Fitting a minibinder to a DUF2794 domain

An exposed β-strand beside a helix poses a double chemical problem: the strand's backbone needs hydrogen-bond partners, while the surrounding side chains mix grease with charge. That is the site on this target, a DUF2794 domain-containing protein from Pseudomonadota. All structures and binding effects here are computed, not measured, and may be mistaken.

Target sequence: MRIITGSFETASSGKSSRRPRISYFSRPELQRILNVYARRVSDGEWRDYSIDHLEDGAFFSIYRSSHETPIYTIEKKRLKGSDRWIYTLSDRRKKIKSGTRLQDILDKLNALPKLVNN

Starting 65-residue binder: MIEAIILRYGKRTVYIRLDIFPRPDPNGNSARAEYEFEGEFHTEYFKSLQEFFDYENRLLERVFQ

Structure prediction before any mutation:
């Protein structure tokens, strides 16, 4: 495991004048996502994950071991100018399911066939 | 078993190396996490994967600050 080298920047200014609105998974949301992940990780295909809390969205990405492209991503994105959230499940090719309820996304992810790849 | 976990907040990044033990160690631990945050190296042990997830959630809150 390595620290990703790239631009690393400490937020330092502008707290009172202009603050970025960071999108994040809430604690209950992360718990639900990680519970699904934990059930599937013992199958050997899901080895790594990332959690990204960014201004443009929150992302939970699932990786095969040593592969660099996620095999699945759960995105939580804010509708511009609102407090409403859209959740999207994607694989490498396409969006699989979108909706306003995380549980619907997780139900879909949990129902996907396991791919066994040697 | 070792997992790589990446926590990102804006431009901050924390890489966590999580080693999940097939059996508990002599102190009853089932996992160990290693990461660097704010220039300090951290090693933490957990009795279960759930304990690690709770810790990770708290670490994310600190990364958000």
């Amino acid at each position: 495991m390595r620290i990703i080298t790239g631009s690393f920047e400490t937020a330092s200014s502008g707290k009172s004048s202009r603050r970025p609105r960071i999108s994040y998974f809430s604690r209950p949301e992360l718990q639900r996502i990680l519970n699904v992940y934990a059930r599937r990780v013992s199958d050997g295909e899901w080895r790594d994950y990332s959690i990204d809390h960014l201004e443009d969205g929150a992302f939970f990405s699932i990786y095969r071991s040593s592969h660099e492209t996620p095999i699945y991503t759960i995105e939580k994105k804010r509708l511009k100018g609102s407090d409403r959230w859209i959740y999207t499940l994607s694989d490498r090719r396409k969006k699989i399911k979108s909706g306003t309820r995380l549980q619907d996304i997780l139900d879909k992810l949990n129902a996907l066939p396991k791919l066994v790849n040697n | 078993m070792i997992e790589a976990i990446i926590l990102r907040y804006g431009k901050r990044t924390v890489y966590i190396r999580l080693d999940i033990f097939p059996r508990p160690d002599p102190n009853g631990n089932s996992a160990r996490a290693e990461y660097e945050f704010e220039g300090e190296f951290h090693t933490e042990y957990f009795k279960s994967l759930q304990e690690f997830f709770d810790y990770e959630n708290r670490l994310l809150e600190r990364v958000f600050q």

The binder's first strand pairs with the target strand running from Asp48 to His53, and its helix lies against both that strand and the neighboring target helix. Each candidate is made from, and compared with, the current lead, which at first is the starting binder.

Per the model, R8H probably lowers affinity for the target. The binder's Arg8, on the first strand, makes backbone hydrogen bonds to target Ile51 and His53 and a salt bridge to Asp52. The variant cannot be placed reliably, but a shorter, mostly neutral histidine would likely lose that charge pair.

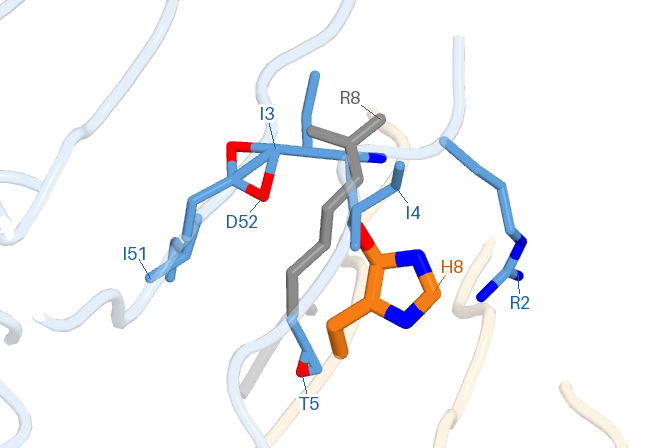
R8H near target Ile51 and Asp52, with the old side chain gray, the new one orange and target residues blue. In every panel, a dashed line is a polar contact in that particular model; the description keeps to bonds found in a majority of the models.

Binding-wise, the F53L variant is predicted to be impaired. Phe53 on the binder helix rests against target Leu34 and Ala38. No dependable pose emerges with leucine, which is still hydrophobic but may be too small to cover that patch.

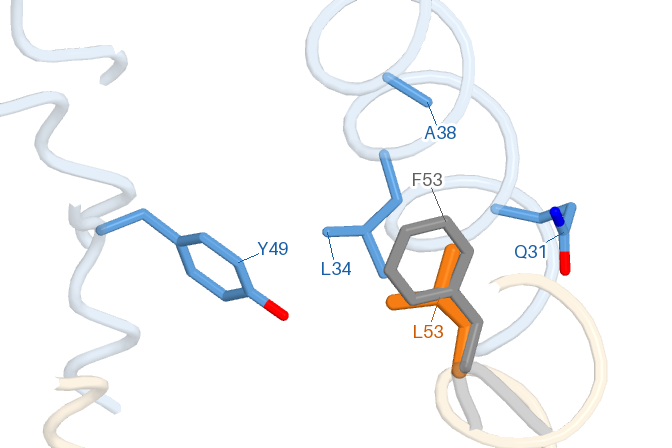
F53L laid onto the earlier pose, with target Gln31, Leu34, Ala38 and Tyr49.

With G10F+L60Y, the binder is expected to bind less tightly. Its loop residue Gly10 shares a backbone hydrogen bond with target His53, and its helix residue Leu60 touches target Ile51 and His53. Added rings could crowd this corner, but their placement is uncertain and neither edit can be blamed alone.

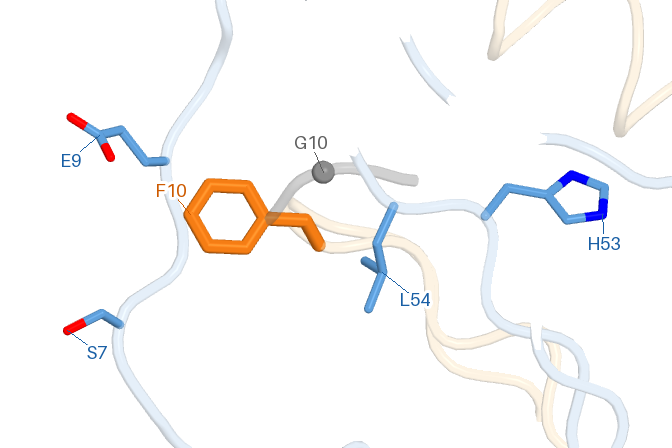
G10F overlaid on the earlier pose, near target His53 and Leu54.

L7Y probably costs affinity, according to the model. Leu7 on the binder's pairing strand sits against target Ile51, an aliphatic match that a larger, more polar tyrosine may spoil. The new contacts are unresolved.

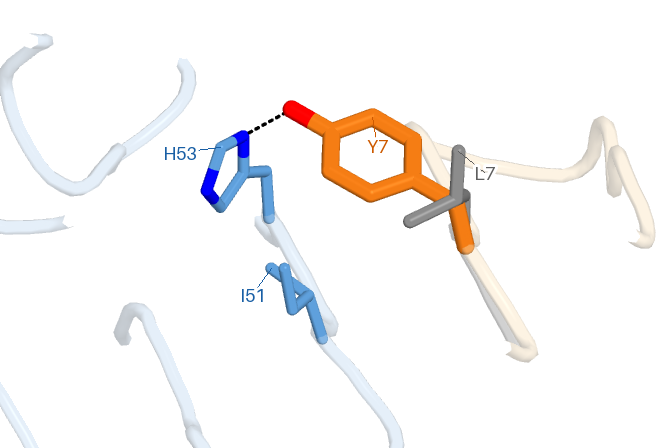
L7Y beside target Ile51 and His53.

For G10M, predicted binding is about unchanged, and the current lead stays. The modelled complex is too uncertain to show whether the binder loop keeps its hydrogen bond to target His53, so the contacts do not explain this tolerance.

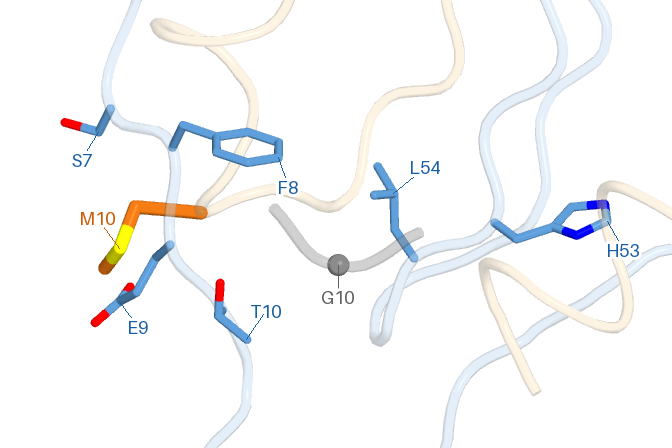
G10M superimposed on the earlier pose, with target Phe8, His53 and Leu54.

With L7F, weaker binding is expected. No trustworthy arrangement replaces the contact between binder Leu7 and target Ile51. Since phenylalanine loses ground as tyrosine does, ring size or shape is a likelier problem than the hydroxyl.

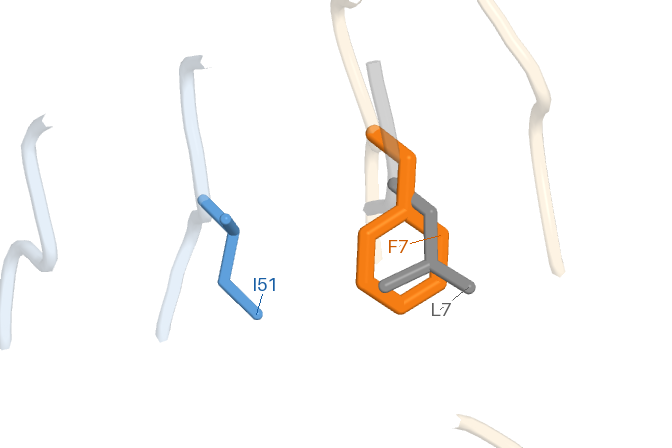
L7F next to target Ile51.

Per the model, I6R probably boosts affinity by a large margin. The binder's Arg6 keeps isoleucine's backbone bonds to target Tyr49 and Ile51 and its contact with Ser50, then adds a salt bridge to Asp52. Binder Arg8 also gains contact with target Leu54. Alternate strand residues point the same way, so both arginines can reach the same carboxylate, plausibly steadying the pairing. This candidate becomes the current lead.

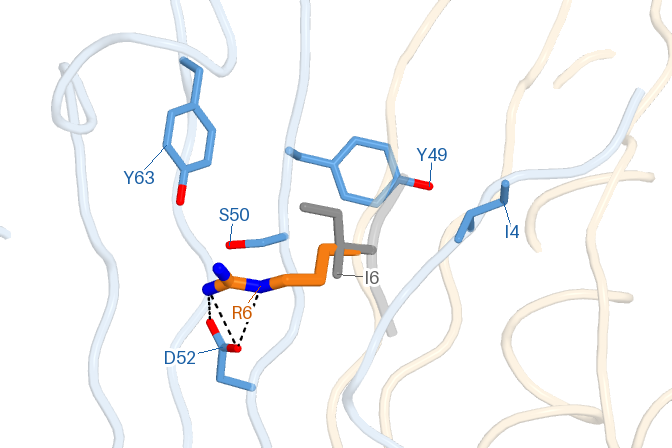
I6R among target Tyr49, Ser50, Asp52 and Tyr63.

Binding-wise, R8Y+E61Q is predicted to be badly impaired. In the current lead, binder Arg8 pairs with target Asp52, and Glu61 on the binder helix pairs with target Arg27. Both replacements are neutral, so lost salt bridges are a reasonable guess, though the pose is doubtful and the effects cannot be separated.

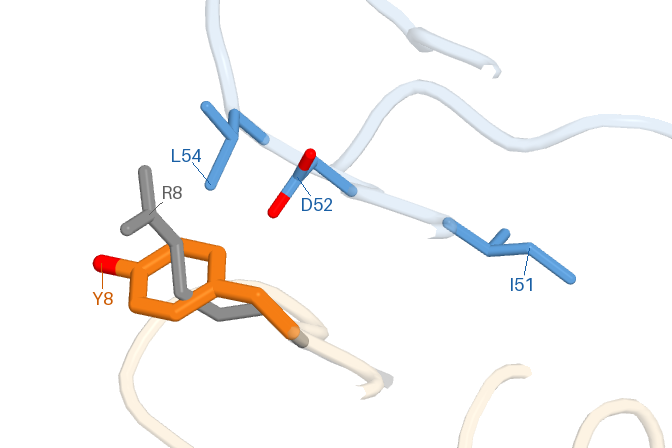
R8Y laid onto the earlier pose, with target Ile51, Asp52 and Leu54.

With I5R+E36V, the binder is expected to bind far less tightly. Its Ile5 lies against target Tyr49, while Glu36 on its third strand has no lasting target contact. The variant finds no convincing pose. A charge at a packing position could be responsible, but so could a change to the binder's own sheet.

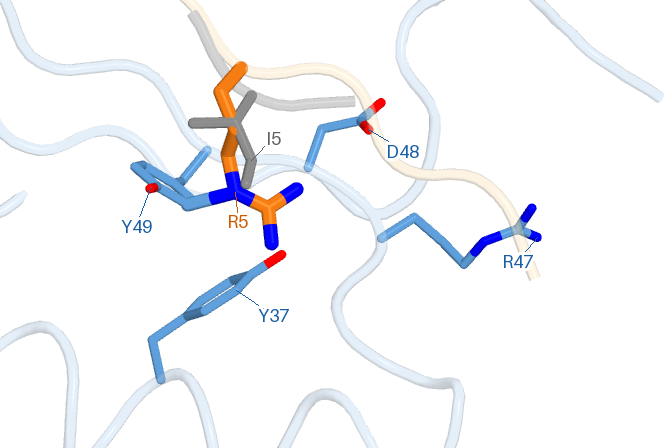
I5R near target Tyr37, Arg47, Asp48 and Tyr49.

The model suggests that G10V sharply lowers affinity. The binder loop's bond to target His53 can no longer be traced with confidence. Methionine is tolerated here in the starting binder, so valine's branching near the backbone may be the trouble, or the current lead may simply have more to lose.

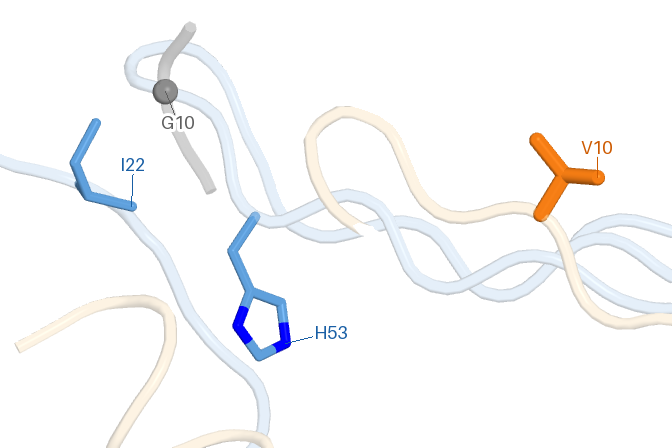
G10V overlaid on the earlier pose, near target Ile22 and His53.

For I16N+F41E, computed binding is severely impaired. Neither Ile16 on the binder's second strand nor Phe41 on its fourth steadily touches the target, and the variant's placement is unclear, so contacts offer no explanation. Making these hydrophobic residues polar may undermine the fold.

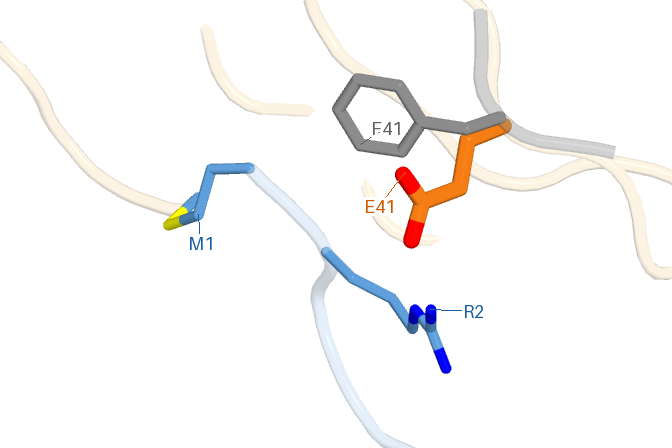
F41E superimposed on the earlier pose, with target Met1 and Arg2.

With R58D, tighter binding is expected. Arg58 on the binder helix only grazes target Arg27, a like charge, whereas aspartate forms a salt bridge with it. Turning repulsion into attraction is the likely benefit, and binder Ala4 also settles against target Asp48. The current lead now carries I6R+R58D.

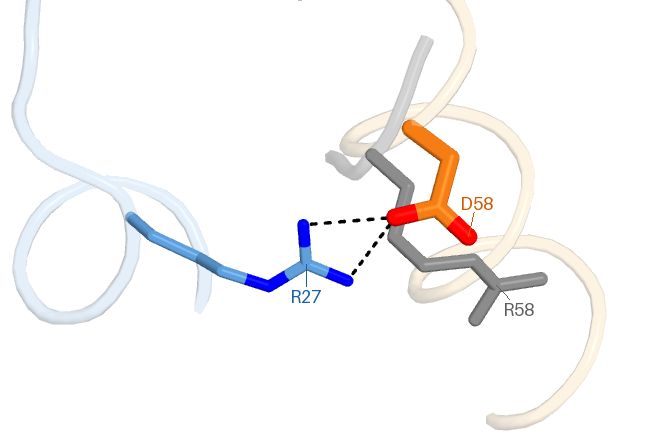
R58D beside target Arg27.

Per the model, F64Y probably reduces affinity. Phe64, near the end of the binder helix, has no consistent target contact in the current lead, while tyrosine leans on target Tyr24. That added contact does not explain the decline, although partly burying a hydroxyl can carry a cost.

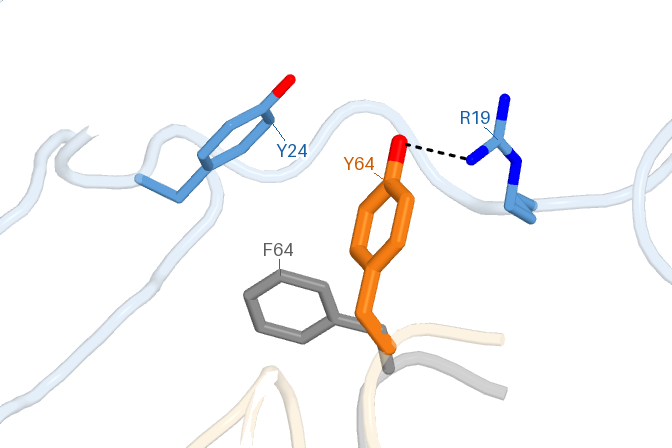
F64Y with the old binder laid onto the new pose, near target Arg19 and Tyr24.

Binding-wise, the F53D variant is predicted to be greatly impaired. Where binder Phe53 covers target Leu34 and Ala38, aspartate only brushes Gln31 and Leu34. The binder shifts, and its Glu3 loses a hydrogen bond to target Tyr37. Together with F53L, this suggests that the patch needs a large hydrophobic partner.

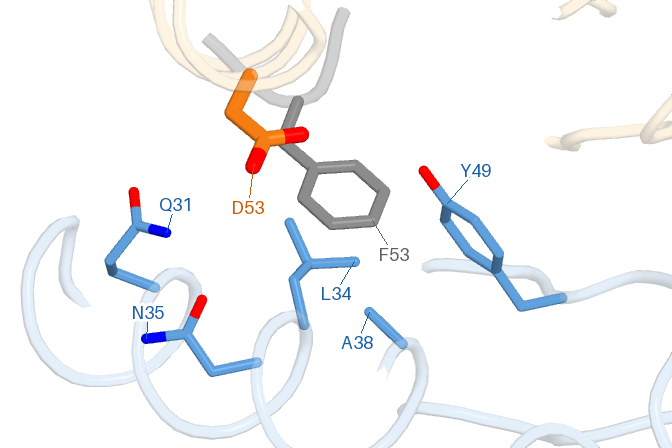
F53D among target Gln31, Leu34, Asn35, Ala38 and Tyr49.

With L7W+L49M, the binder is expected to hold on much more weakly. Its Leu7 contacts target Ile51, while Leu49 on its helix scarcely reaches target Ala38. The new geometry is unreliable. The result fits the other aromatic edits at position 7, though methionine may contribute.

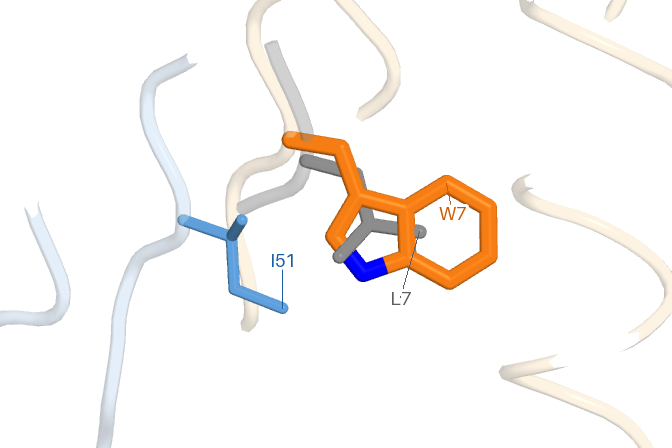
L7W next to target Ile51.

E3V+N57L probably raises affinity, according to the model. On the binder strand, Glu3 hydrogen-bonds to target Tyr37 but sits near the like-charged Asp48; valine gives up both and meets target Tyr49. On the binder helix, Leu57 keeps asparagine's contacts with target Arg27 and Leu30 and extends to Gln31. Less repulsion, better nonpolar packing or both could account for the gain. Both edits join the current lead.

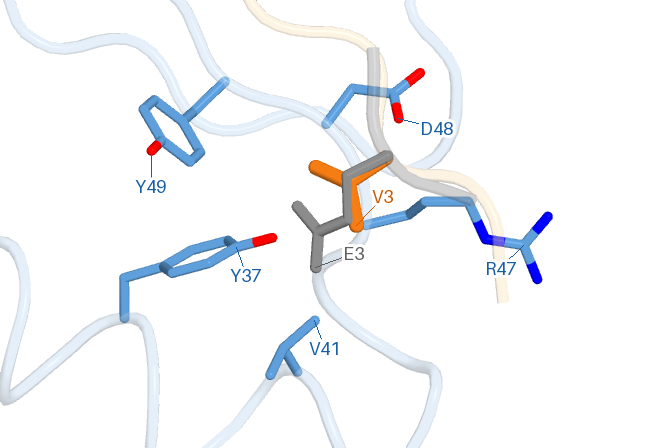
E3V near target Tyr37, Val41, Arg47, Asp48 and Tyr49.

For T13I, predicted binding is essentially unchanged. Neither side chain at this position on the binder's second strand steadily engages the target. Binder Tyr9 picks up contact with target His53 to no evident benefit, and the edit is not kept.

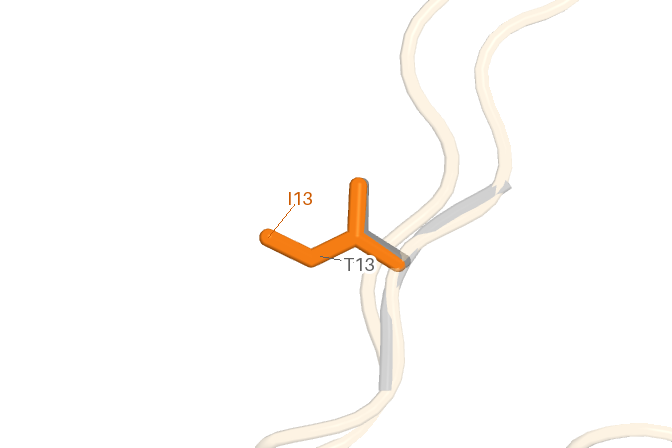
T13I, with no target residue close enough to draw.

The best candidate overall carries E3V+I6R+N57L+R58D. It ranks far above the starting binder in predicted binding, and its interface is modelled with confidence.

Final sequence: MIVAIRLRYGKRTVYIRLDIFPRPDPNGNSARAEYEFEGEFHTEYFKSLQEFFDYELDLLERVFQ

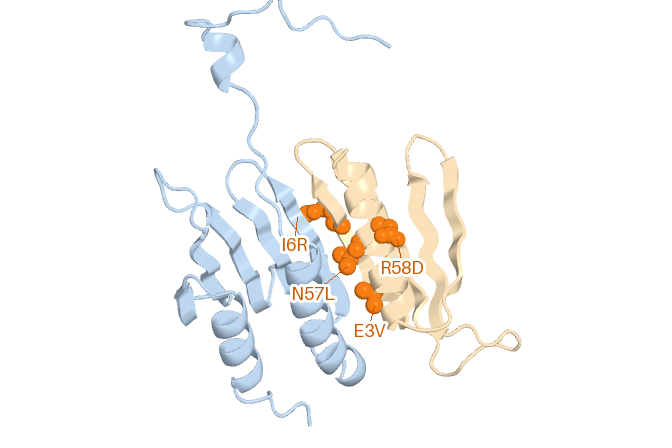
The final complex, with the target pale blue, the binder pale orange and side chains that differ from the start as orange spheres.

The predictions favor a binder strand whose backbone, at positions 4, 6 and 8 and on to loop residue Gly10, pairs with the target from Asp48 to His53. Arginines at binder positions 6 and 8 suit target Asp52, with Arg6 supplying the salt bridge in the final model. Aliphatic side chains suit the positions alongside: Val3 and Ile5 against target Tyr49, and Leu7 against target Ile51.

On the binder helix, they favor a large hydrophobic ring at 53 for target Leu34, Tyr37 and Ala38, and acids at 58 and 61 for target Arg27. Binder Glu56 hydrogen-bonds to target Tyr49, while Leu57, Leu60 and Phe64 add packing. The preferences at 3, 5, 57, 60 and 61 are less certain because they come from paired edits.

The same predictions argue against aromatics at binder position 7, histidine at 8, valine at 10, smaller or acidic residues at 53 and tyrosine at 64. They also disfavor a positive charge facing target Arg27, and making binder Ile16 and Phe41 polar together.